Side-chain edits in a minibinder against a CBS domain-containing protein

The starting design is an 82-residue minibinder that lays its third and fourth helices against a largely helical surface of a CBS domain-containing protein from Candidatus Naiadarchaeales.

Target sequence: MDIKSKIPVQDAMTSRVITASPDATLEDIAKLMLKHDIGGVVIEKKGEPLGIVTEKDFTNVISKGKNPLAVKAGDAMSSPLITIDPEQSILDAARLMTKKKVRKLPVKSKGKLIGIITAEDIVRVAPKEIELLLELASIKAQDVMESAGVPEEFAEKGSEGECEICGNYSDYLYHLEDGTYVCGECRETEEGKEEEEEL

Starting binder: QLDIFSKLSKDQQKKVLKEAIKELKEQVDDEDIQDFLNFFGEVIDEDYDLELIVYLLIKFFPLFSPEQIEIFEEEIKEAANQ

Structure prediction before any mutation:
Amino acid sequence: MDIKSKIPVQDAMTSRVITASPDATLEDIAKLMLKHDIGGVVIEKKGEPLGIVTEKDFTNVISKGKNPLAVKAGDAMSSPLITIDPEQSILDAARLMTKKKVRKLPVKSKGKLIGIITAEDIVRVAPKEIELLLELASIKAQDVMESAGVPEEFAEKGSEGECEICGNYSDYLYHLEDGTYVCGECRETEEGKEEEEEL
Amino acid sequence: QLDIFSKLSKDQQKKVLKEAIKELKEQVDDEDIQDFLNFFGEVIDEDYDLELIVYLLIKFFPLFSPEQIEIFEEEIKEAANQ
């Protein structure tokens, strides 16, 4: 049984990808970015995605003293294009972004560009996946604590019942060294008896 | 303590969030969660909307013990006094 929930890239991605020709200028790319309110334009030729132009690429061009109005997307783009499959998890996407030092991943299925996932997309949806992973980890920790007889405040349940010394019901039993389960009042009494030998 | 956090400068907010992520990494063994936390630490240094990262940390607070929450609150207060 698969006990880990994985949010797939296709559920977090933007499915409409804006593309341009490698012969487009960075001026043309900037206009697309403004028109569509996006930070990345995929560069395609004959249906083949070749690379991506991002805002970082404009900074690179300018830092080299080049005029973006004259630079072609094919010369400025980040290549080779780093892509991810839509059925991979957002965790796989985050790992790939870290490894390749990119923040945008075009999504490709069967050779076809179908979307783009960004670091912001991952941050937006990751809390749900992490919450599920933490719940699974807490369940395993609970099982270990219950087998060791740890008090309820460290285990989520299994501590309530009748005190073996007084017989009173307690919603929190403590496990003594002799193996008995006792309420808080009886536990304090047993600890006091152990201290009496010195008086 | 969220009110105090919102009054911090952006640099102070980033520092507090990075420290909170570091403490979360010390509390959790899960490799997948570790990789998410490393990723968030990298994103914080970039000019993303920190509200999303604050939202993520709020979701994690119920998973910490009261003692761990007190430690985190103290770090926010210390950052606010700098």
């Amino acid at each position: 049984m698969d006990i880990k929930s994985k949010i797939p890239v296709q559920d977090a991605m933007t499915s409409r990808v804006i593309t341009a020709s490698p012969d487009a200028t960075l001026e043309d790319i900037a206009k697309l970015m403004l028109k569509h309110d996006i930070g990345g334009v995929v560069i395609e030729k004959k249906g083949e995605p070749l690379g991506i132009v991002t805002e970082k690429d404009f900074t690179n061009v300018i830092s080299k003293g080049k005029n973006p109005l004259a630079v072609k997307a094919g010369d400025a783009m980040s290549s080779p294009l780093i892509t991810i499959d839509p059925e991979q998890s957002i965790l796989d996407a985050a790992r790939l972004m870290t490894k390749k030092k990119v923040r945008k991943l075009p999504v490709k299925s069967k050779g076809k560009l179908i979307g783009i996932i960004t670091a912001e997309d991952i941050v937006r949806v990751a809390p749900k996946e992490i919450e599920l992973l933490l719940e699974l980890a807490s369940i395993k920790a609970q099982d270990v604590m219950e087998s060791a007889g740890v008090p309820e405040e460290f285990a989520e349940k299994g501590s309530e019942g009748e005190c073996e010394i007084c017989g009173n019901y307690s919603d929190y039993l403590y496990h003594l060294e002799d193996g008995t389960y006792v309420c808080g009042e009886c536990r304090e009494t047993e600890e006091g008896k152990e201290e009496e030998e010195e008086l | 303590q969220l009110d105090i956090f919102s009054k911090l400068s952006k640099d102070q907010q980033k520092k507090v969030l990075k420290e909170a992520i570091k403490e979360l990494k010390e509390q959790v063994d899960d490799e997948d969660i570790q990789d998410f936390l490393n990723f968030f630490g990298e994103v914080i240094d970039e000019d993303y909307d920190l509200e999303l990262i604050v939202y993520l940390l709020i979701k994690f607070f119920p998973l910490f013990s009261p003692e761990q929450i007190e430690i985190f609150e103290e770090e926010i207060k210390e950052a606010a006094n700098q």

All structures and binding outcomes here are computed predictions, not measurements. Residues numbered above 82 belong to the target. The binder's F36, F39 and F40 cover a nonpolar patch that includes L91, A94, M97, V123, A126 and I130, while its acidic side chains pair with R95 and R103. Each design is compared with the parent sequence, the best binder up to that point.

V43L, in the third helix, may leave the binder about as potent as the parent sequence, by prediction. Valine touches the target's V123, whereas the longer leucine reaches R103 and A119. The binder's E46 and L52 lose some packing, so the changes may cancel. The edit is not kept.

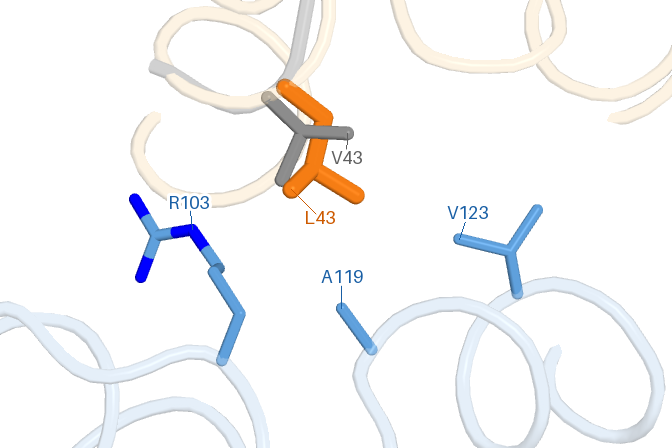
V43L near target R103, A119 and V123, with the old binder laid onto the new pose; the old side chain is gray, the new one orange and target residues blue. Dashes in these pictures mark polar contacts in a single prediction; only those that persist from model to model count as bonds in the text.

The binder's third helix is changed by I33V, with essentially no net effect on predicted binding. The shorter valine keeps the target's I130 and L134 but gives up L133, a contact that seems dispensable here. Isoleucine stays.

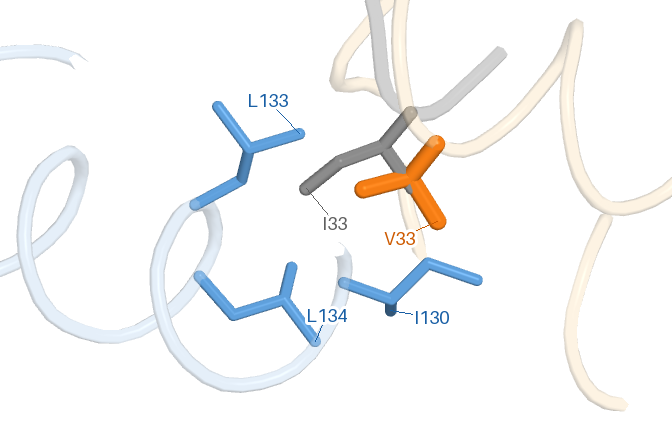
I33V with target I130, L133 and L134.

With F60Y in the fourth helix, computed binding is about steady. Phenylalanine rests on the target's I130; tyrosine instead meets E131, L134 and E135 and hydrogen-bonds to the backbone of E131. The binder's L52 loses E120 and V123, which may offset the new bond. The parent sequence is unchanged.

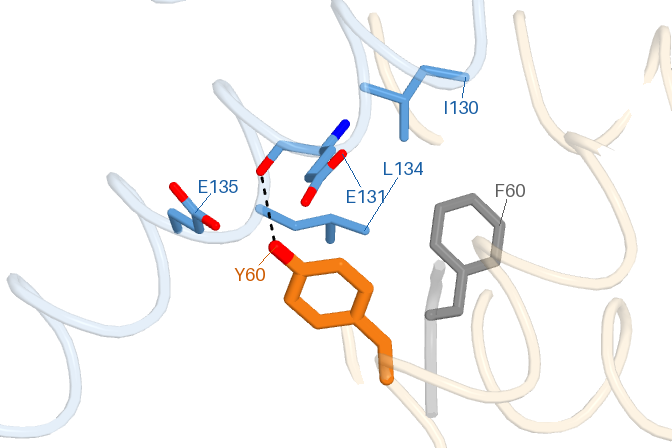
F60Y with target I130, E131, L134 and E135.

Consider F60I, which tends to improve binding in the prediction. Isoleucine sits against the target's P127 rather than I130, and the binder's L63 gains E131. A compact, branched side chain may fit this end of the helix better than either aromatic ring. This design becomes the parent sequence.

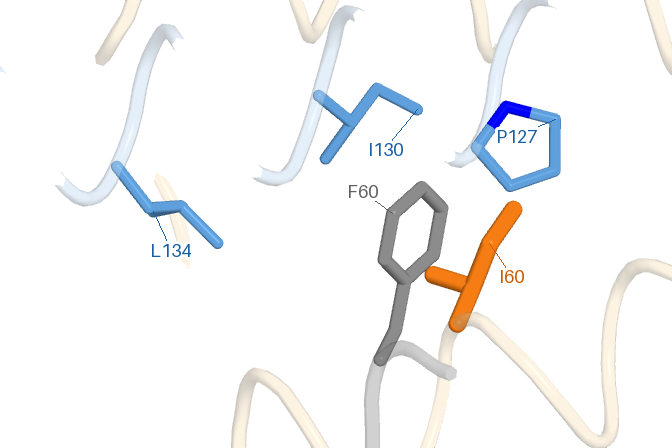
F60I with target P127, I130 and L134.

L63S leaves the binder's modelled hold on the target far looser. Leucine in the fourth helix lies against E131 and L134, but the small, polar serine finds no stable partner. The pose shifts, and the binder's I33 loses I130 and L134, suggesting that leucine helps anchor this edge. L63 is retained.

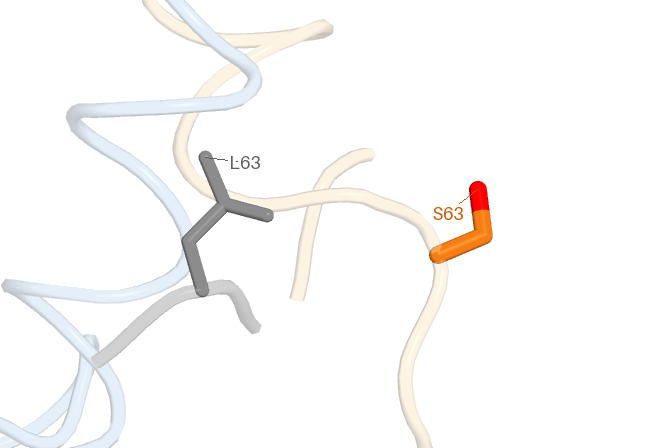
L63S, with the old binder laid onto the new pose and no target residue close enough to draw.

D49Y is predicted to make the binder more potent than the parent sequence. The aspartate, in the fourth helix, sits close to the like-charged E120 of the target. Tyrosine removes that charge and packs on A119, while the binder's I53 gains V123. Relief of repulsion and added packing probably both contribute. The edit joins F60I in the parent sequence.

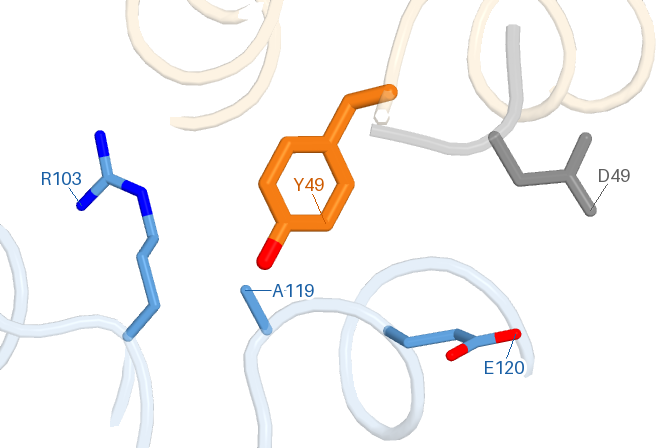
D49Y with target R103, A119 and E120.

The binder is changed by V43L again, now alongside I60 and Y49, and predicted binding is enhanced. Valine in this background touches the target's R103; leucine adds A119, and the binder's Y48 gains packing on E120. Since the same edit was neutral earlier, its value seems to depend on its surroundings, plausibly on Y49, which also meets A119. L43 is carried forward.

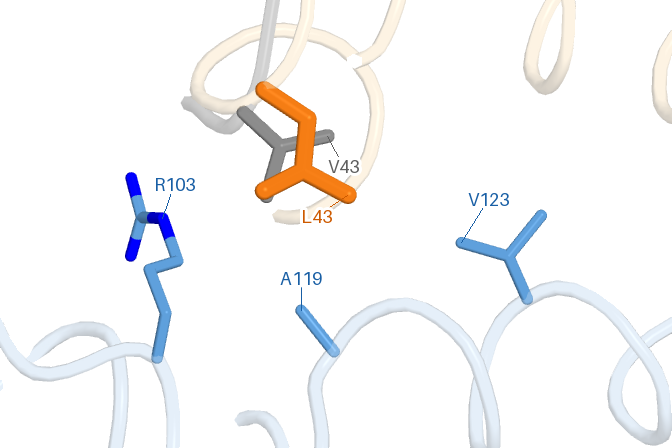
V43L with target R103, A119 and V123.

Computed binding is greatly worsened by F40N. The phenylalanine, in the third helix, covers the target's V123, A126 and I130, and with asparagine the binder has no reliable placement. A small amide is presumably a poor substitute on so nonpolar a surface. F40 stays.

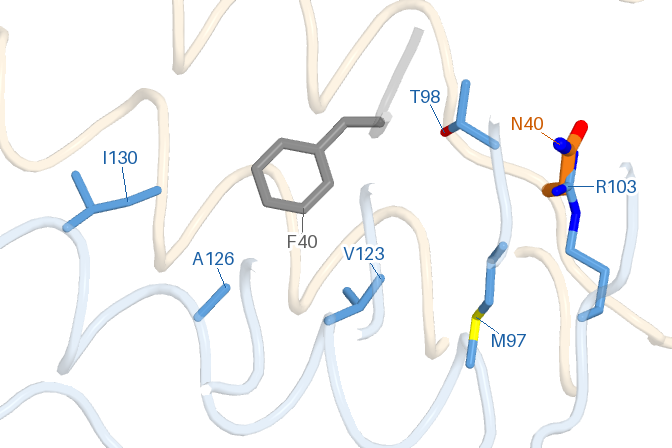
F40N laid onto the earlier design's pose, with target M97, T98, R103, V123, A126 and I130.

Consider L43Y, which is expected to weaken binding greatly. Tyrosine touches the target's R103 and A119 just as leucine does, but the binder's Y49 loses A119. The larger ring may crowd its neighbor off the surface. The edit is dropped.

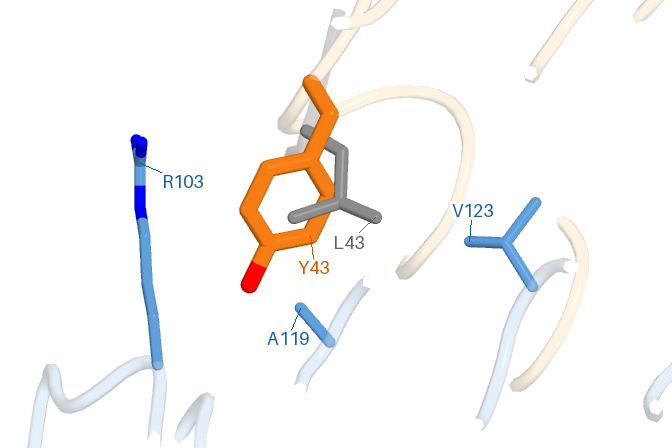
L43Y with target R103, A119 and V123.

E46R, in the loop between the binder's third and fourth helices, makes the predicted hold far looser. Glutamate forms a salt bridge with the target's R103, whereas arginine loses it and lies near the positive K101. Hydrogen bonds from the binder's E42 to T98 and Y48 to E120 also disappear. Reversing the charge likely trades attraction for repulsion, and E46 is kept.

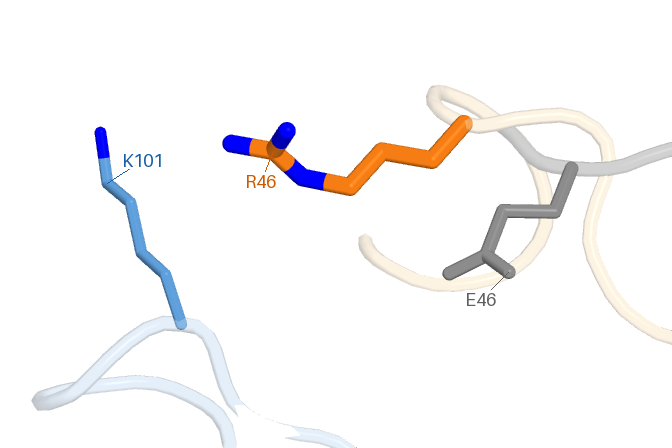
E46R near target K101, with the old binder laid onto the new pose.

E46Q is predicted to render the binder far less potent than the parent sequence. Glutamine has nearly the shape of glutamate but only grazes the target's R103, and the binder's Y48 leaves E120 for R103. Because a neutral replacement also fares poorly, the negative charge itself appears to matter. Glutamate remains.

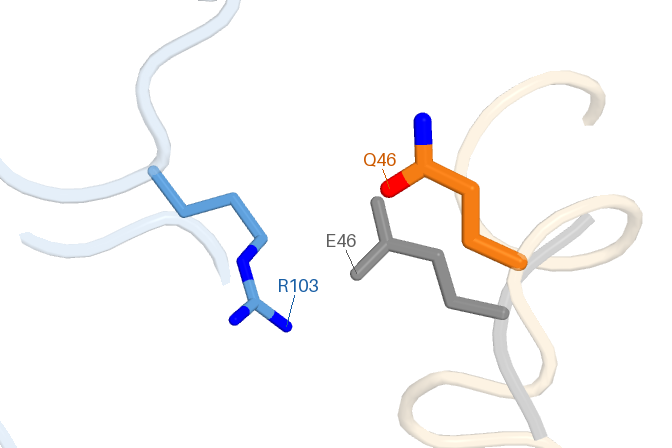
E46Q with target R103.

The binder is changed by Y49F, and little follows for modelled binding. In the current parent sequence the tyrosine lies against the target's R103, A119 and E120, and phenylalanine does the same. The hydroxyl therefore seems unnecessary. With no clear gain, Y49 stays.

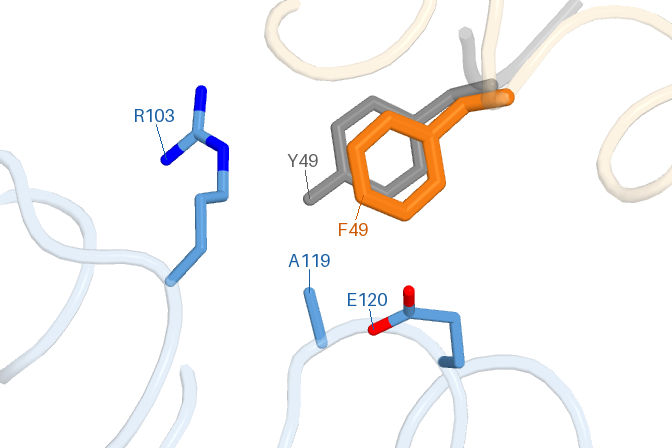
Y49F with target R103, A119 and E120.

With F39Y in the third helix, computed binding is much worse. Phenylalanine nestles among the target's A94, M97, A119 and I122. Tyrosine loses A119, the pose shifts, and the binder's F64 comes away from I130 and L134. This nonpolar site probably offers neither room nor a partner for a hydroxyl. F39 is retained.

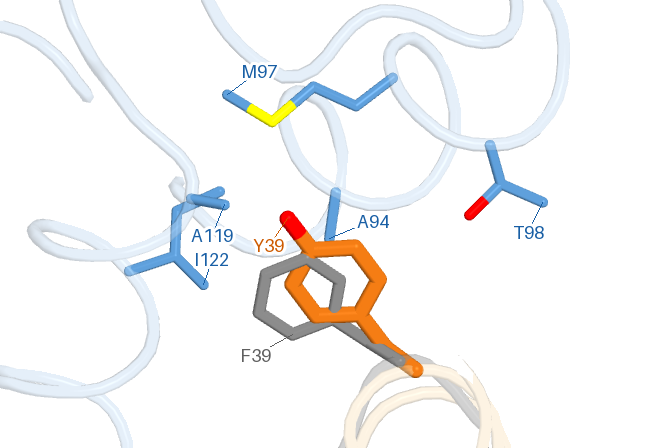
F39Y with target A94, M97, T98, A119 and I122, the old binder laid onto the new pose.

Consider F40L, for which the prediction is a large loss of binding. Leucine hardly reaches the target's V123 and gives up A126 and I130, while the binder's I53, L63 and F64 also lose contacts. Nonpolar character alone seems insufficient without the ring's reach and shape. The parent sequence stands.

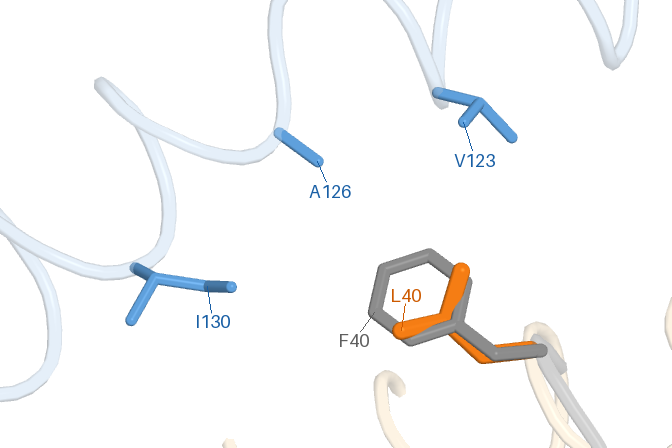
F40L with target V123, A126 and I130.

L43F leaves the binder with a far looser modelled grip. Phenylalanine keeps the target's R103 and A119 and adds V123, yet the binder's Y48 loses E120 and Y49 loses R103. As with tyrosine, a ring here seems to displace its neighbors, so the hydroxyl is unlikely to be the main problem. L43 stays.

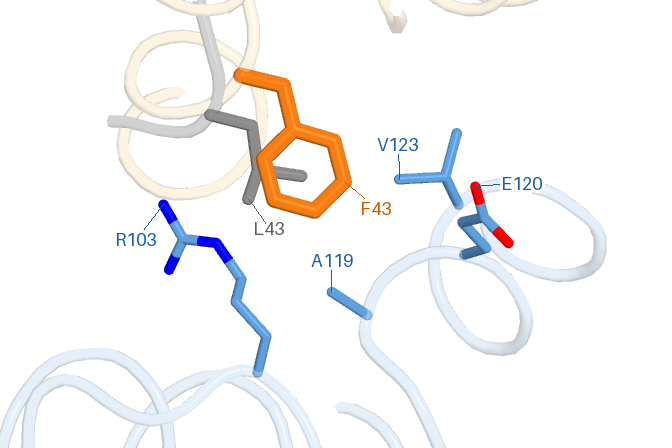
L43F with target R103, A119, E120 and V123.

F40W is expected to make the binder far less potent than the parent sequence. Phenylalanine's seat on the target's V123, A126 and I130 gives way to an uncertain pose, so no new contacts can explain the result. Tryptophan may simply be too bulky; together with asparagine and leucine, it points to a close shape requirement. The edit is not adopted.

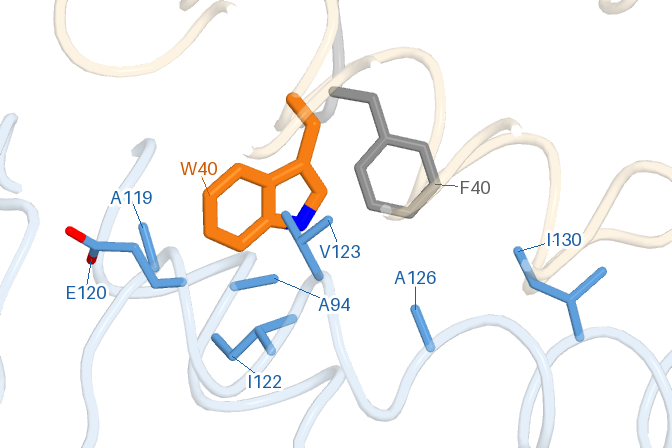
F40W laid onto the earlier design's pose, with target A94, A119, E120, I122, V123, A126 and I130.

The best design overall carries V43L, D49Y and F60I. Its interface is modelled with confidence, and it is predicted to bind far better than the starting design.

Final binder: QLDIFSKLSKDQQKKVLKEAIKELKEQVDDEDIQDFLNFFGELIDEDYYLELIVYLLIKIFPLFSPEQIEIFEEEIKEAANQ

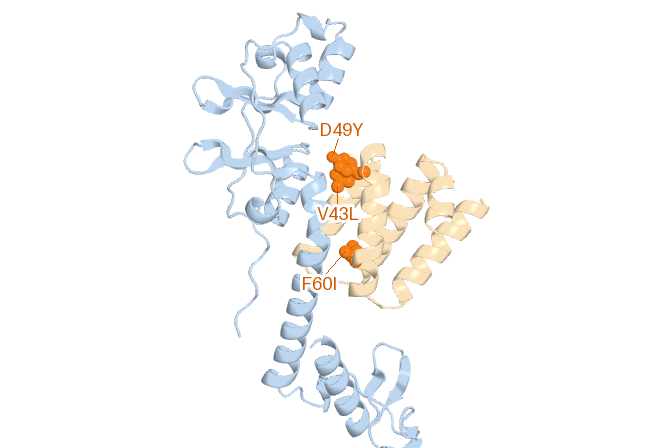
The whole final complex, with the target pale blue, the binder pale orange and side chains that differ from the start as orange spheres.

For this target, the predictions favor a closely fitted nonpolar core with acidic residues at its rim. Binder positions 39 and 40 prefer phenylalanine, the first against A94, M97, A119 and I122, the second across V123, A126 and I130. The binder's F36 extends this core, D32 and D35 pair with R95, and E42 hydrogen-bonds to T98, although none of these is tested by an edit. Near the target's R103, A119 and E120, the favored arrangement is leucine at binder position 43, glutamate at 46, and tyrosine or phenylalanine at 49. Toward P127 and L134, it is isoleucine at 60 and leucine at 63, while 33 accepts isoleucine or valine. The predictions argue against a hydroxyl on the ring at 39, a smaller or larger side chain at 40, an aromatic ring at 43, loss of the negative charge at 46, an acid at 49 and a small polar residue at 63.